# Fitting a minibinder to a DinB-like protein

The binder covers a mostly helical surface where charged and polar side chains surround hydrophobic patches. This surface belongs to a DinB-like domain-containing protein from Actinomycetota. However plausible, all structures and binding effects here are computed rather than measured.

Target sequence: MILADLQSRLRIALTNTLVEEWTLFTPTTGTSRPSARTIAFHLGWYLRQTVERTWSVDSEYDRSGMVLEQAVQFDGDTRHVPDLIVHQRGLLGPEHNLLLAHVSVDEASGPDDVPELSSAQALQRRFGYRYAMLLDLRLHVEGRRASVTPYWQWATLEKGAESPEPVAVYTPRVLAEITERARRAGD

Starting binder, 90 residues: MEFTKIDIRNLAYYSKSLANMYRGAKANSGNPENAEKAKRYKSRMKALKLFVKDYQKDKELAKSMAKIFELAENGEDEAFEKELEKALRS

Folding the sequences together gives this model.
């Protein structure tokens, strides 16, 4: 699977997560934000809808020695278990390990708050994952309204980390337009 | 309107996602919530076909995309990827 195909599958999965699970992001009676773990679960579910049955999509996968002392000690950030992986579960070798991803949910207000990809890259190098990715969901809450501005940052074993870039997701408007056209067609 | 390669990939994988979600919801439609989801997913699949038919001016690409959507509905993953690759070479 080439990177452009994987990116499109993730783009659709993220779009579905935002549309179908929007109440994860809306304010509750507390001021707490959704956990990255909860978002990774839903994102993984929608990502599975875009991949072949030969691929497994797992969250918090800690088998095959995924929990490493080095990952725990890395940079004071204790992300020692990947938030999300795409692999052929039970098979070994780089051709079976496609994506290792972390998810961050942040009200980042400046460049100093950009989450680092480095913990995902440490796991990527250790276990031979073709791609590492950080999905950074910049959540902004104003009163009862929420907005999410998604960014992602990619790394390959050969090139290392690339610069963060915005994720172009389908908006609810595009999905609404598709649905409206179906009604006009008389169904 | 002319679809970019990004548009073609996104529409293809959206159809695959809808088809997979439809099959899951349909299989569990004894629960009324899943029956309603199945109706919604099927309606979106139909709307996606009409959207491409109405707005793609390249008749060969539109025919290829219609085939991609059919293969997604039938769960034919290998044929789906072959047809998508063909559409992207245009």
């Amino acid at each position: 699977m080439i990177l452009a195909d994987l990116q499109s599958r993730l783009r659709i999965a993220l779009t579905n997560t935002l549309v179908e699970e929007w109440t994860l992001f809306t304010p509750t009676t507390g001021t707490s934000r959704p956990s990255a773990r909860t978002i990774a679960f839903h994102l993984g579910w929608y990502l599975r809808q875009t991949v072949e049955r030969t691929w497994s999509v797992d969250s918090e996968y800690d088998r095959s020695g995924m929990v490493l002392e080095q990952a725990v000690q890395f940079d004071g950030d204790t992300r020692h278990v990947p938030d999300l992986i795409v692999h052929q579960r039970g098979l070994l070798g780089p051709e079976h390990n496609l994506l290792l991803a972390h998810v961050s949910v942040d009200e980042a207000s400046g460049p100093d708050d950009v989450p680092e990809l480095s913990s995902a890259q440490a796991l990527q190098r250790r276990f031979g994952y073709r791609y590492a990715m950080l999905l950074d969901l910049r959540l902004h809450v104003e009163g009862r309204r929420a907005s999410v501005t998604p960014y992602w940052q990619w790394a390959t074993l050969e090139k290392g980390a690339e610069s963060p870039e915005p994720v172009a997701v389908y908006t609810p408007r595009v999905l609404a337009e598709i649905t409206e056209r179906a009604r006009r067609a008389g169904d | 309107m002319e679809f970019t390669k990004i548009d073609i990939r996104n529409l293809a994988y959206y159809s695959k996602s809808l088809a997979n979600m439809y099959r899951g919801a349909k299989a569990n439609s004894g629960n009324p919530e899943n029956a309603e989801k199945a109706k919604r997913y099927k309606s979106r699949m139909k709307a996606l076909k009409l959207f491409v038919k109405d707005y793609q001016k390249d008749k060969e690409l539109a025919k290829s995309m219609a085939k991609i959507f059919e293969l997604a509905e039938n769960g034919e993953d290998e044929a789906f990827e072959k047809e998508l690759e063909k559409a992207l070479r245009s």

The binder engages mainly through helices 1 and 2. Residues are the binder's unless labelled as the target's. Each variant is made from the parent sequence, the best design so far, and its mutations carry forward only if it outranks that parent.

## N20->D

Which way does modelled binding move with N20->D?

Prediction: Sharply downward. N20, on helix 1, rests against target Q49 and hydrogen-bonds to its backbone. Aspartate keeps no stable contact and the binder shifts, perhaps because a carboxylate cannot donate a hydrogen bond as the amide can.

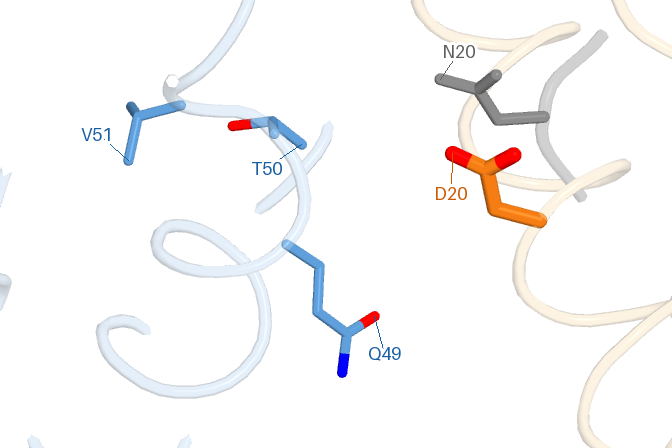
N20->D near target Q49 and T50, with the old side chain gray, the new one orange and target residues blue. Only one of the repeated predictions is pictured each time, with dashes for its possible hydrogen bonds; some don't hold up in repeat predictions, and the text doesn't count them.

## N10->Y + N20->H + M21->I + Y55->Q

How should this variant rank against the parent sequence?

Prediction: Far below it. In the parent, N10 hydrogen-bonds to target S8, N20 and M21 meet target Q49, and Y55 has no steady partner. The variant cannot be placed reliably, and no single mutation can be blamed.

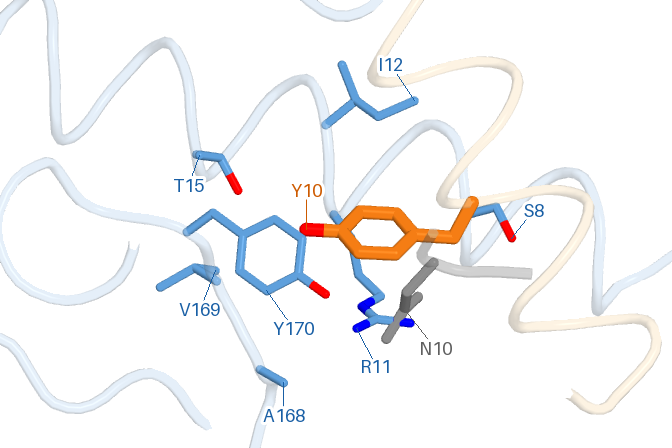
N10->Y near target S8, R11 and Y170.

## R9->Y + N10->S + Y13->L + M21->Y

Should these mutations weaken or strengthen binding?

Prediction: They weaken it greatly. R9 normally pairs with target D5, and Y13 hydrogen-bonds to target R9. Their replacements lack the charge and the hydroxyl, respectively, which may help explain why no dependable binding arrangement emerges.

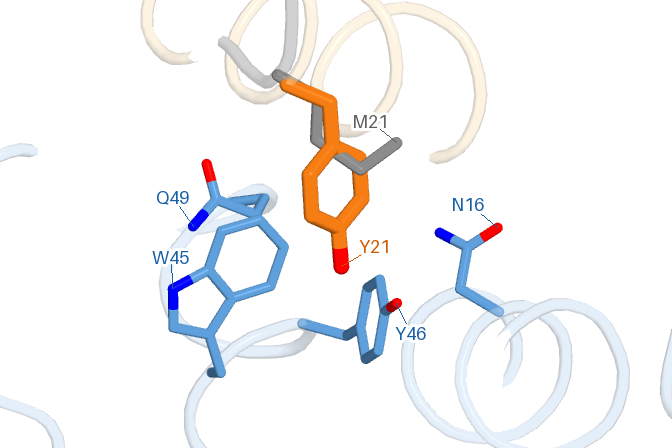
M21->Y laid onto the parent's pose, near target W45, Y46 and Q49.

## D7->T + L11->H + K16->R + S17->T

Is this variant worth synthesizing for tighter binding?

Prediction: No, it probably binds far worse. D7 and L11 only graze target Y170, but K16 forms a salt bridge with target E52 and S17 hydrogen-bonds to target N16. Even conservative replacements might disturb these bonds, though the variant's placement is too uncertain to tell.

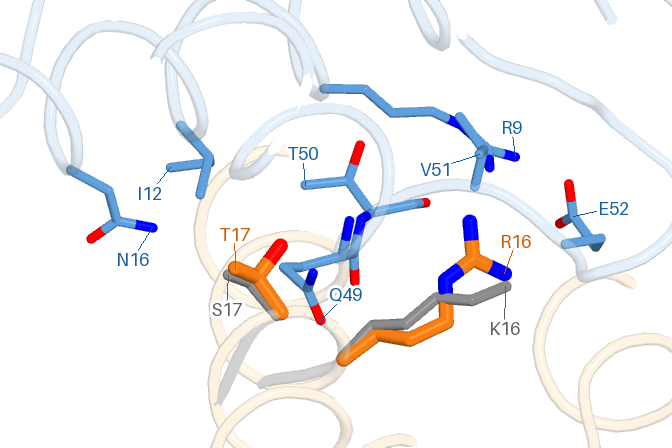
K16->R + S17->T laid onto the parent's pose, near target N16 and E52.

## R9->A + Y13->D + F51->M + Y55->A

What would you expect from testing this variant?

Prediction: Much weaker binding, most likely, and the complex is poorly defined. The mutations remove the charge of R9 and the ring of F51, which lies against target I178 and R181. They also put an acid where Y13 meets target D5, possibly adding repulsion.

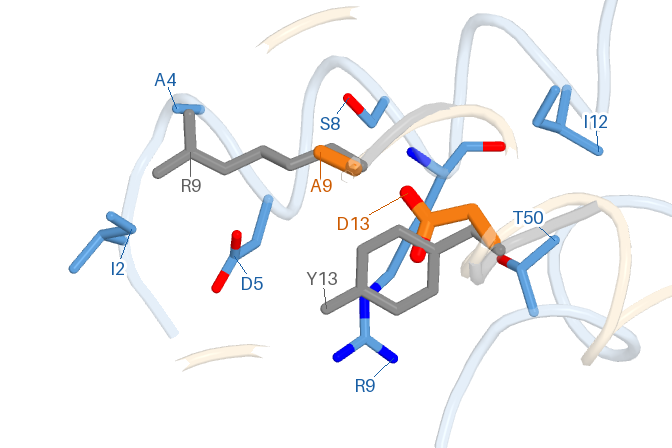
R9->A + Y13->D laid onto the parent's pose, near target D5, S8 and R9.

## R9->Q

Where does R9->Q take computed binding?

Prediction: Steeply down. Arginine leans on target A4 and forms a salt bridge with target D5. With neutral glutamine, the binder finds no convincing position, suggesting that polarity cannot substitute for arginine's charge and reach.

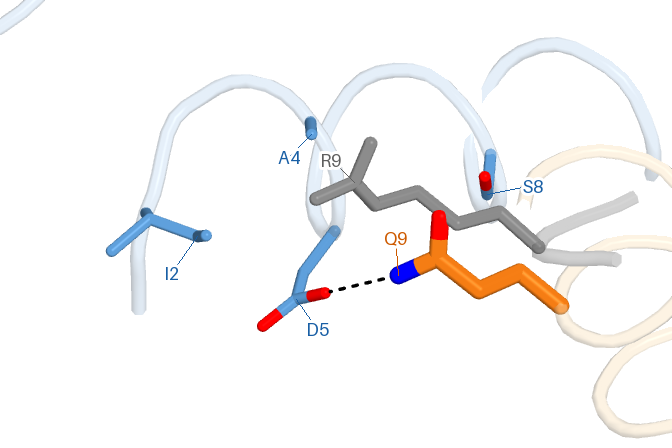
R9->Q near target A4 and D5.

## M21->F

Where should M21->F rank beside the parent sequence?

Prediction: Far below it. Methionine nestles against target W45, Y46 and Q49, whereas the phenylalanine variant has no reliable fit. Aromatic neighbours may seem to invite another ring, but this site probably needs a flexible chain.

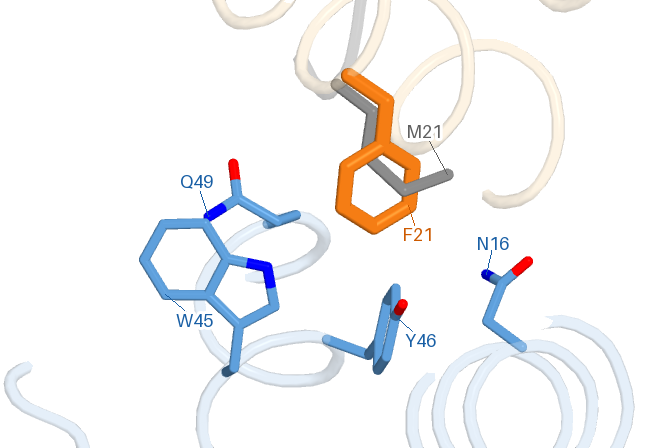
M21->F near target W45, Y46 and Q49.

## N10->Q + M21->Y + A47->G + F51->G

Is this combination expected to strengthen or weaken binding?

Prediction: It weakens it severely, leaving the binder's position uncertain. A ring again replaces M21. The glycines remove side chains that cover target I178, R181 and A182, and may also loosen the binder's helix 2.

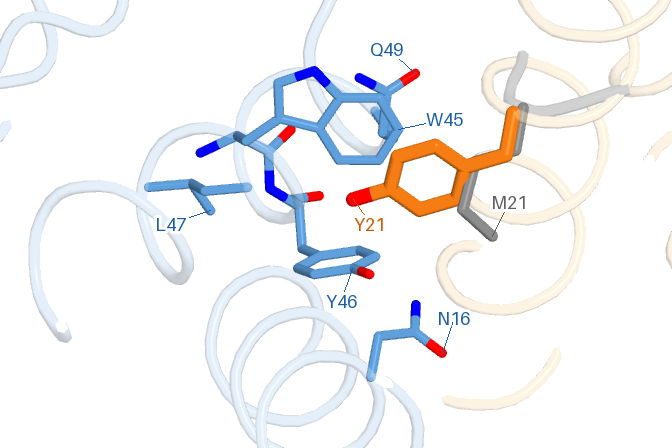
M21->Y laid onto the parent's pose, near target W45, Y46 and Q49.

## R9->A

Would R9->A be worth making for tighter binding?

Prediction: No, it likely binds much worse. Alanine cannot pair with target D5, and no trustworthy complex results. As with glutamine, the missing salt bridge is a plausible cause.

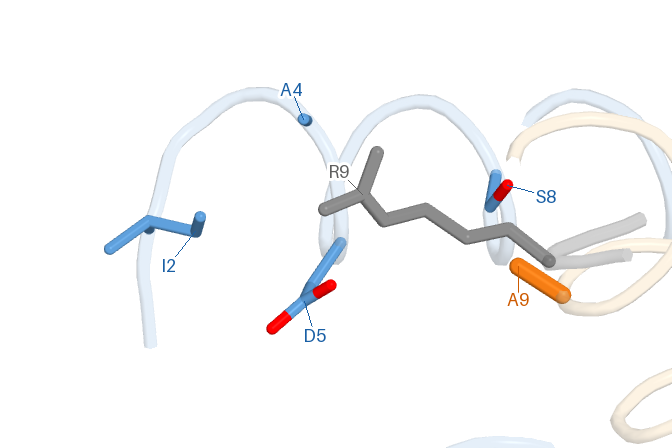
R9->A near target A4, D5 and S8.

## Y55->K

What should you expect if Y55->K is tested?

Prediction: Stronger binding, probably, and this becomes the parent sequence. Y55, on helix 2, has no lasting target contact, while lysine sits near the similarly charged target R181. These contacts do not explain the gain.

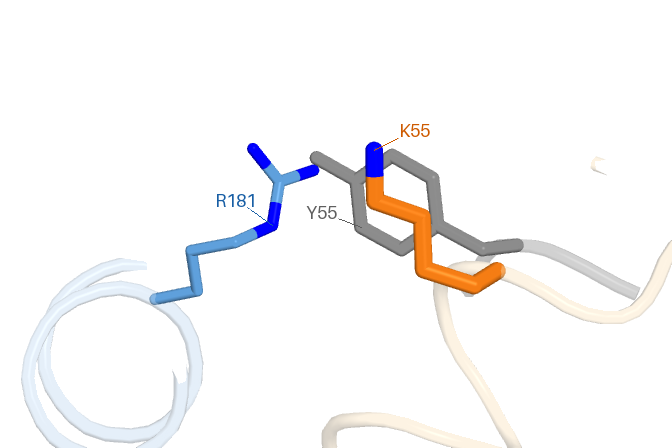
Y55->K near target R181.

## R9->A + M21->I + R44->E + K55->P

In which direction do these mutations move modelled binding?

Prediction: Far downward, with no clear bound arrangement. R9->A is already costly alone. In addition, R44->E reverses a charge that pairs with target E20, and proline may distort helix 2.

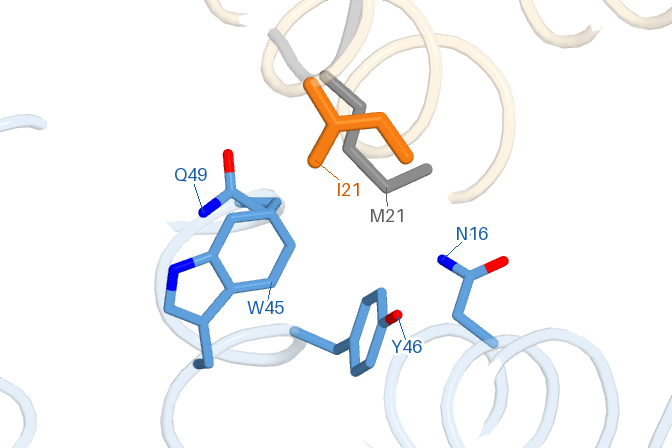
M21->I laid onto the parent's pose, near target W45, Y46 and Q49.

## S17->I

How should S17->I rank against its parent?

Prediction: Far below it. Isoleucine touches target N16, Y46 and Q49 but loses serine's hydrogen bond to target N16, and Y14 parts from target I12. Added bulk seems a poor exchange for a small, well-placed hydroxyl.

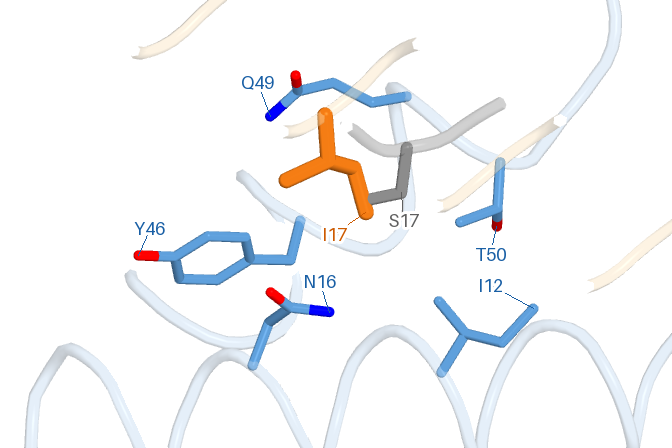
S17->I near target N16, Y46 and Q49.

## K5->D + N10->D + E70->S + R89->K

Should this set weaken or strengthen binding?

Prediction: It strengthens it, and all four mutations enter the parent sequence. D10 keeps the hydrogen bond to target S8 and adds a salt bridge with target R11. Both D10 and R9 gain backbone hydrogen bonds with target S8. The other mutated positions have no steady target contact, though their contribution cannot be separated from that of D10.

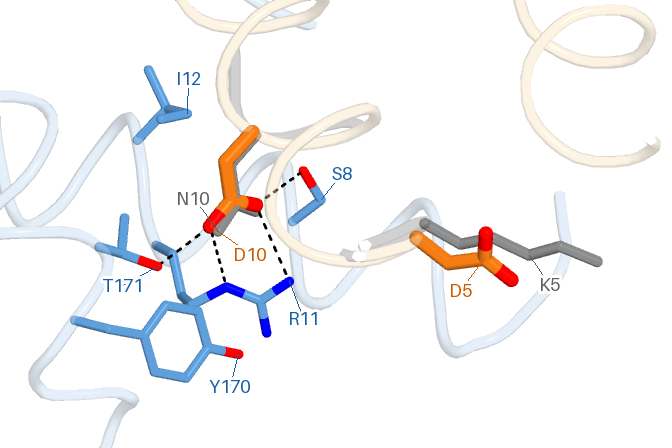
K5->D + N10->D, shown with target S8, R11 and Y170.

## S17->N + R40->H + S43->A + L50->E

Does this variant merit synthesis if you want tighter binding?

Prediction: No, it probably binds far worse. N17 loses the hydrogen bond to target N16, echoing isoleucine, while H40 trades a salt bridge with target E20 for a hydrogen bond. Either could matter; S43 and L50 only skim the target in the parent.

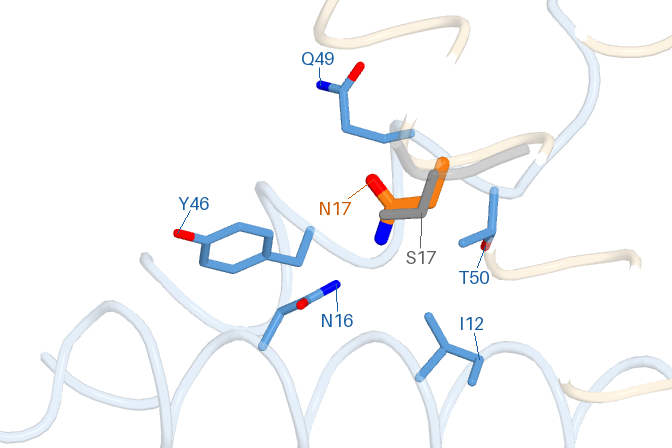
S17->N near target I12, N16 and Q49.

## A47->L

What would you expect of A47->L against the target?

Prediction: Weaker binding, likely. Alanine fits against target R181 and A182, whereas leucine merely brushes target L175. Salt bridges from K16 to target E52 and from D54 to target R181 also disappear, suggesting that extra bulk disturbs the fit.

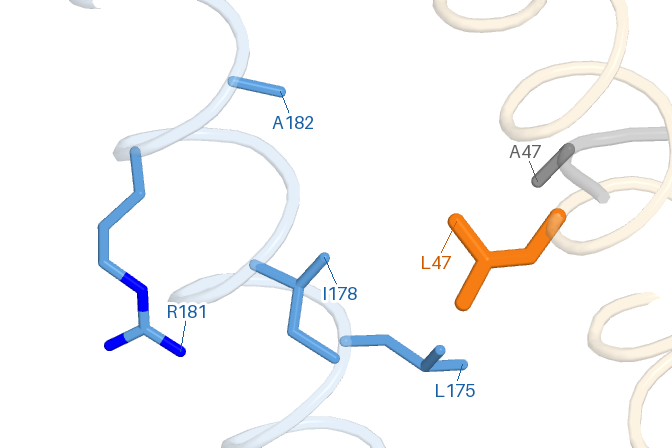
A47->L near target L175, R181 and A182.

## I6->T + D7->N + N20->E + K55->R

Which way does computed binding go in this variant?

Prediction: Downward. Positions 6 and 7 stay peripheral, but E20 loses the hydrogen bond to the backbone of target Q49, and the binder shifts, as with N20->D. R55 gives up lysine's salt bridge with target E177 to lie against target I178 and A182. Both losses may contribute.

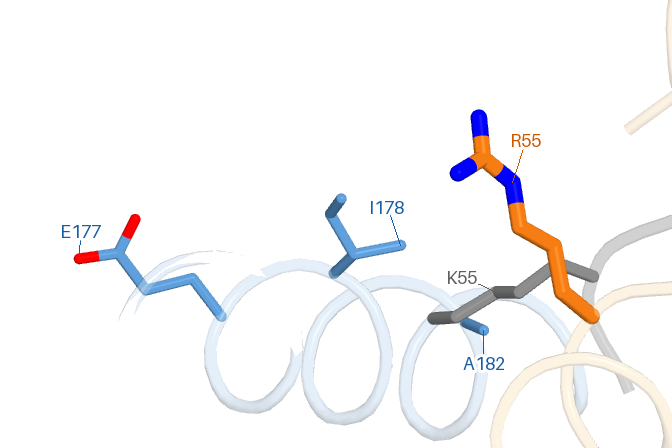
K55->R near target E177, I178 and A182.

## Y41->H + R44->V + L50->Q + K55->N

Where should this variant stand relative to the parent sequence?

Prediction: About level, so the parent stays. Y41 and L50 have little contact to lose, but R44 and K55 give up salt bridges with target E20 and E177, respectively. Those bridges may be dispensable, or other changes may compensate.

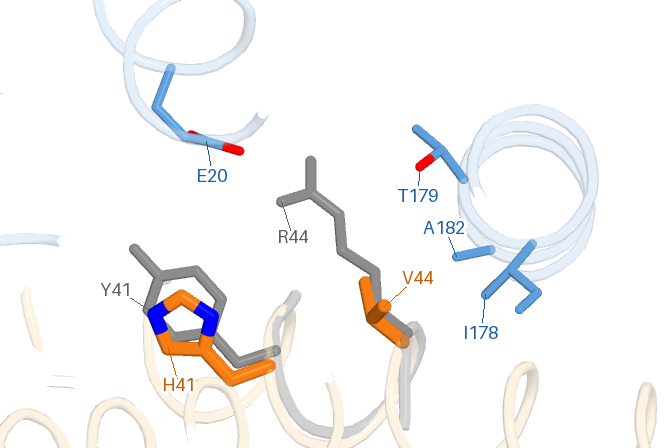
Y41->H + R44->V near target E20, I178 and A182.

## Y14->W

Is Y14->W expected to weaken or strengthen binding?

Prediction: Neither; it holds roughly steady, and the parent is kept. Like tyrosine, tryptophan covers target I12 and L175, and it also reaches target Y170. As the binder shifts, D7 gains a salt bridge with target R11 while K16 loses its bridge with target E52, so gains and losses may cancel.

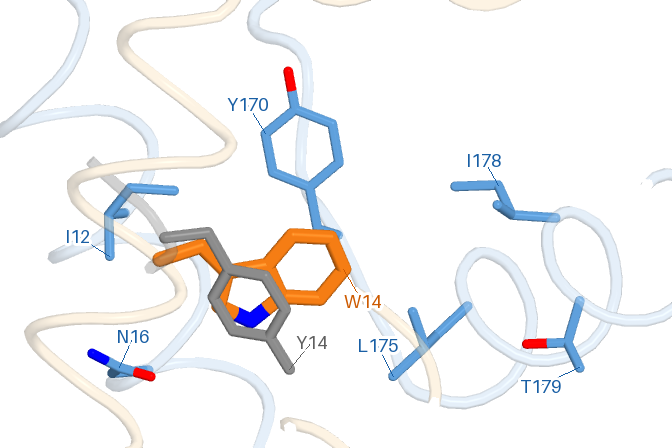
Y14->W near target I12, Y170 and L175.

## The final design and what the target wants

The best design carries K5->D + N10->D + Y55->K + E70->S + R89->K and is predicted to bind far better than the start.

Final sequence: MEFTDIDIRDLAYYSKSLANMYRGAKANSGNPENAEKAKRYKSRMKALKLFVKDKQKDKELAKSMAKIFSLAENGEDEAFEKELEKALKS

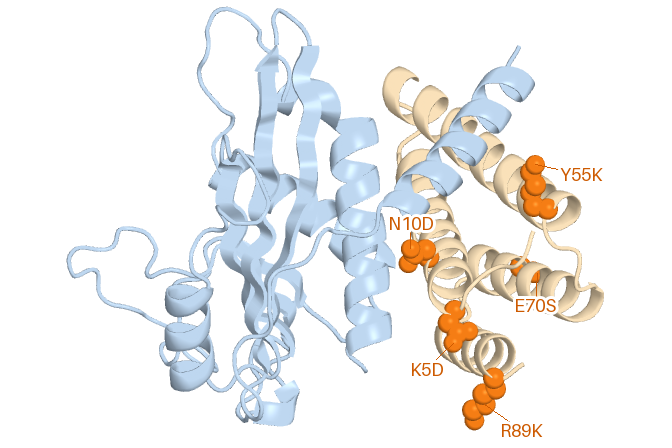
The final complex, with the target pale blue, the binder pale orange and side chains that differ from the start as orange spheres.

The predictions favor a closely matched helix 1: arginine at 9 for target D5, a small serine at 17 for target N16, asparagine at 20 for the backbone of target Q49, and flexible methionine at 21 against target W45 and Y46. Every single mutation tried at these positions is heavily penalized. Aspartate at 10 appears to suit target S8 and R11, and tyrosine at 13 to suit target R9, though neither position is varied alone. Position 14 accepts tyrosine or tryptophan.

On helix 2, the predictions favor a small alanine at 47, with F51 covering target I178 nearby. Lysine outranks tyrosine at 55, yet the salt bridges from 44 and 55 look negotiable. The changes to avoid are removing the charge at 9, enlarging 17 or 47, placing an acid at 20 and putting a ring at 21.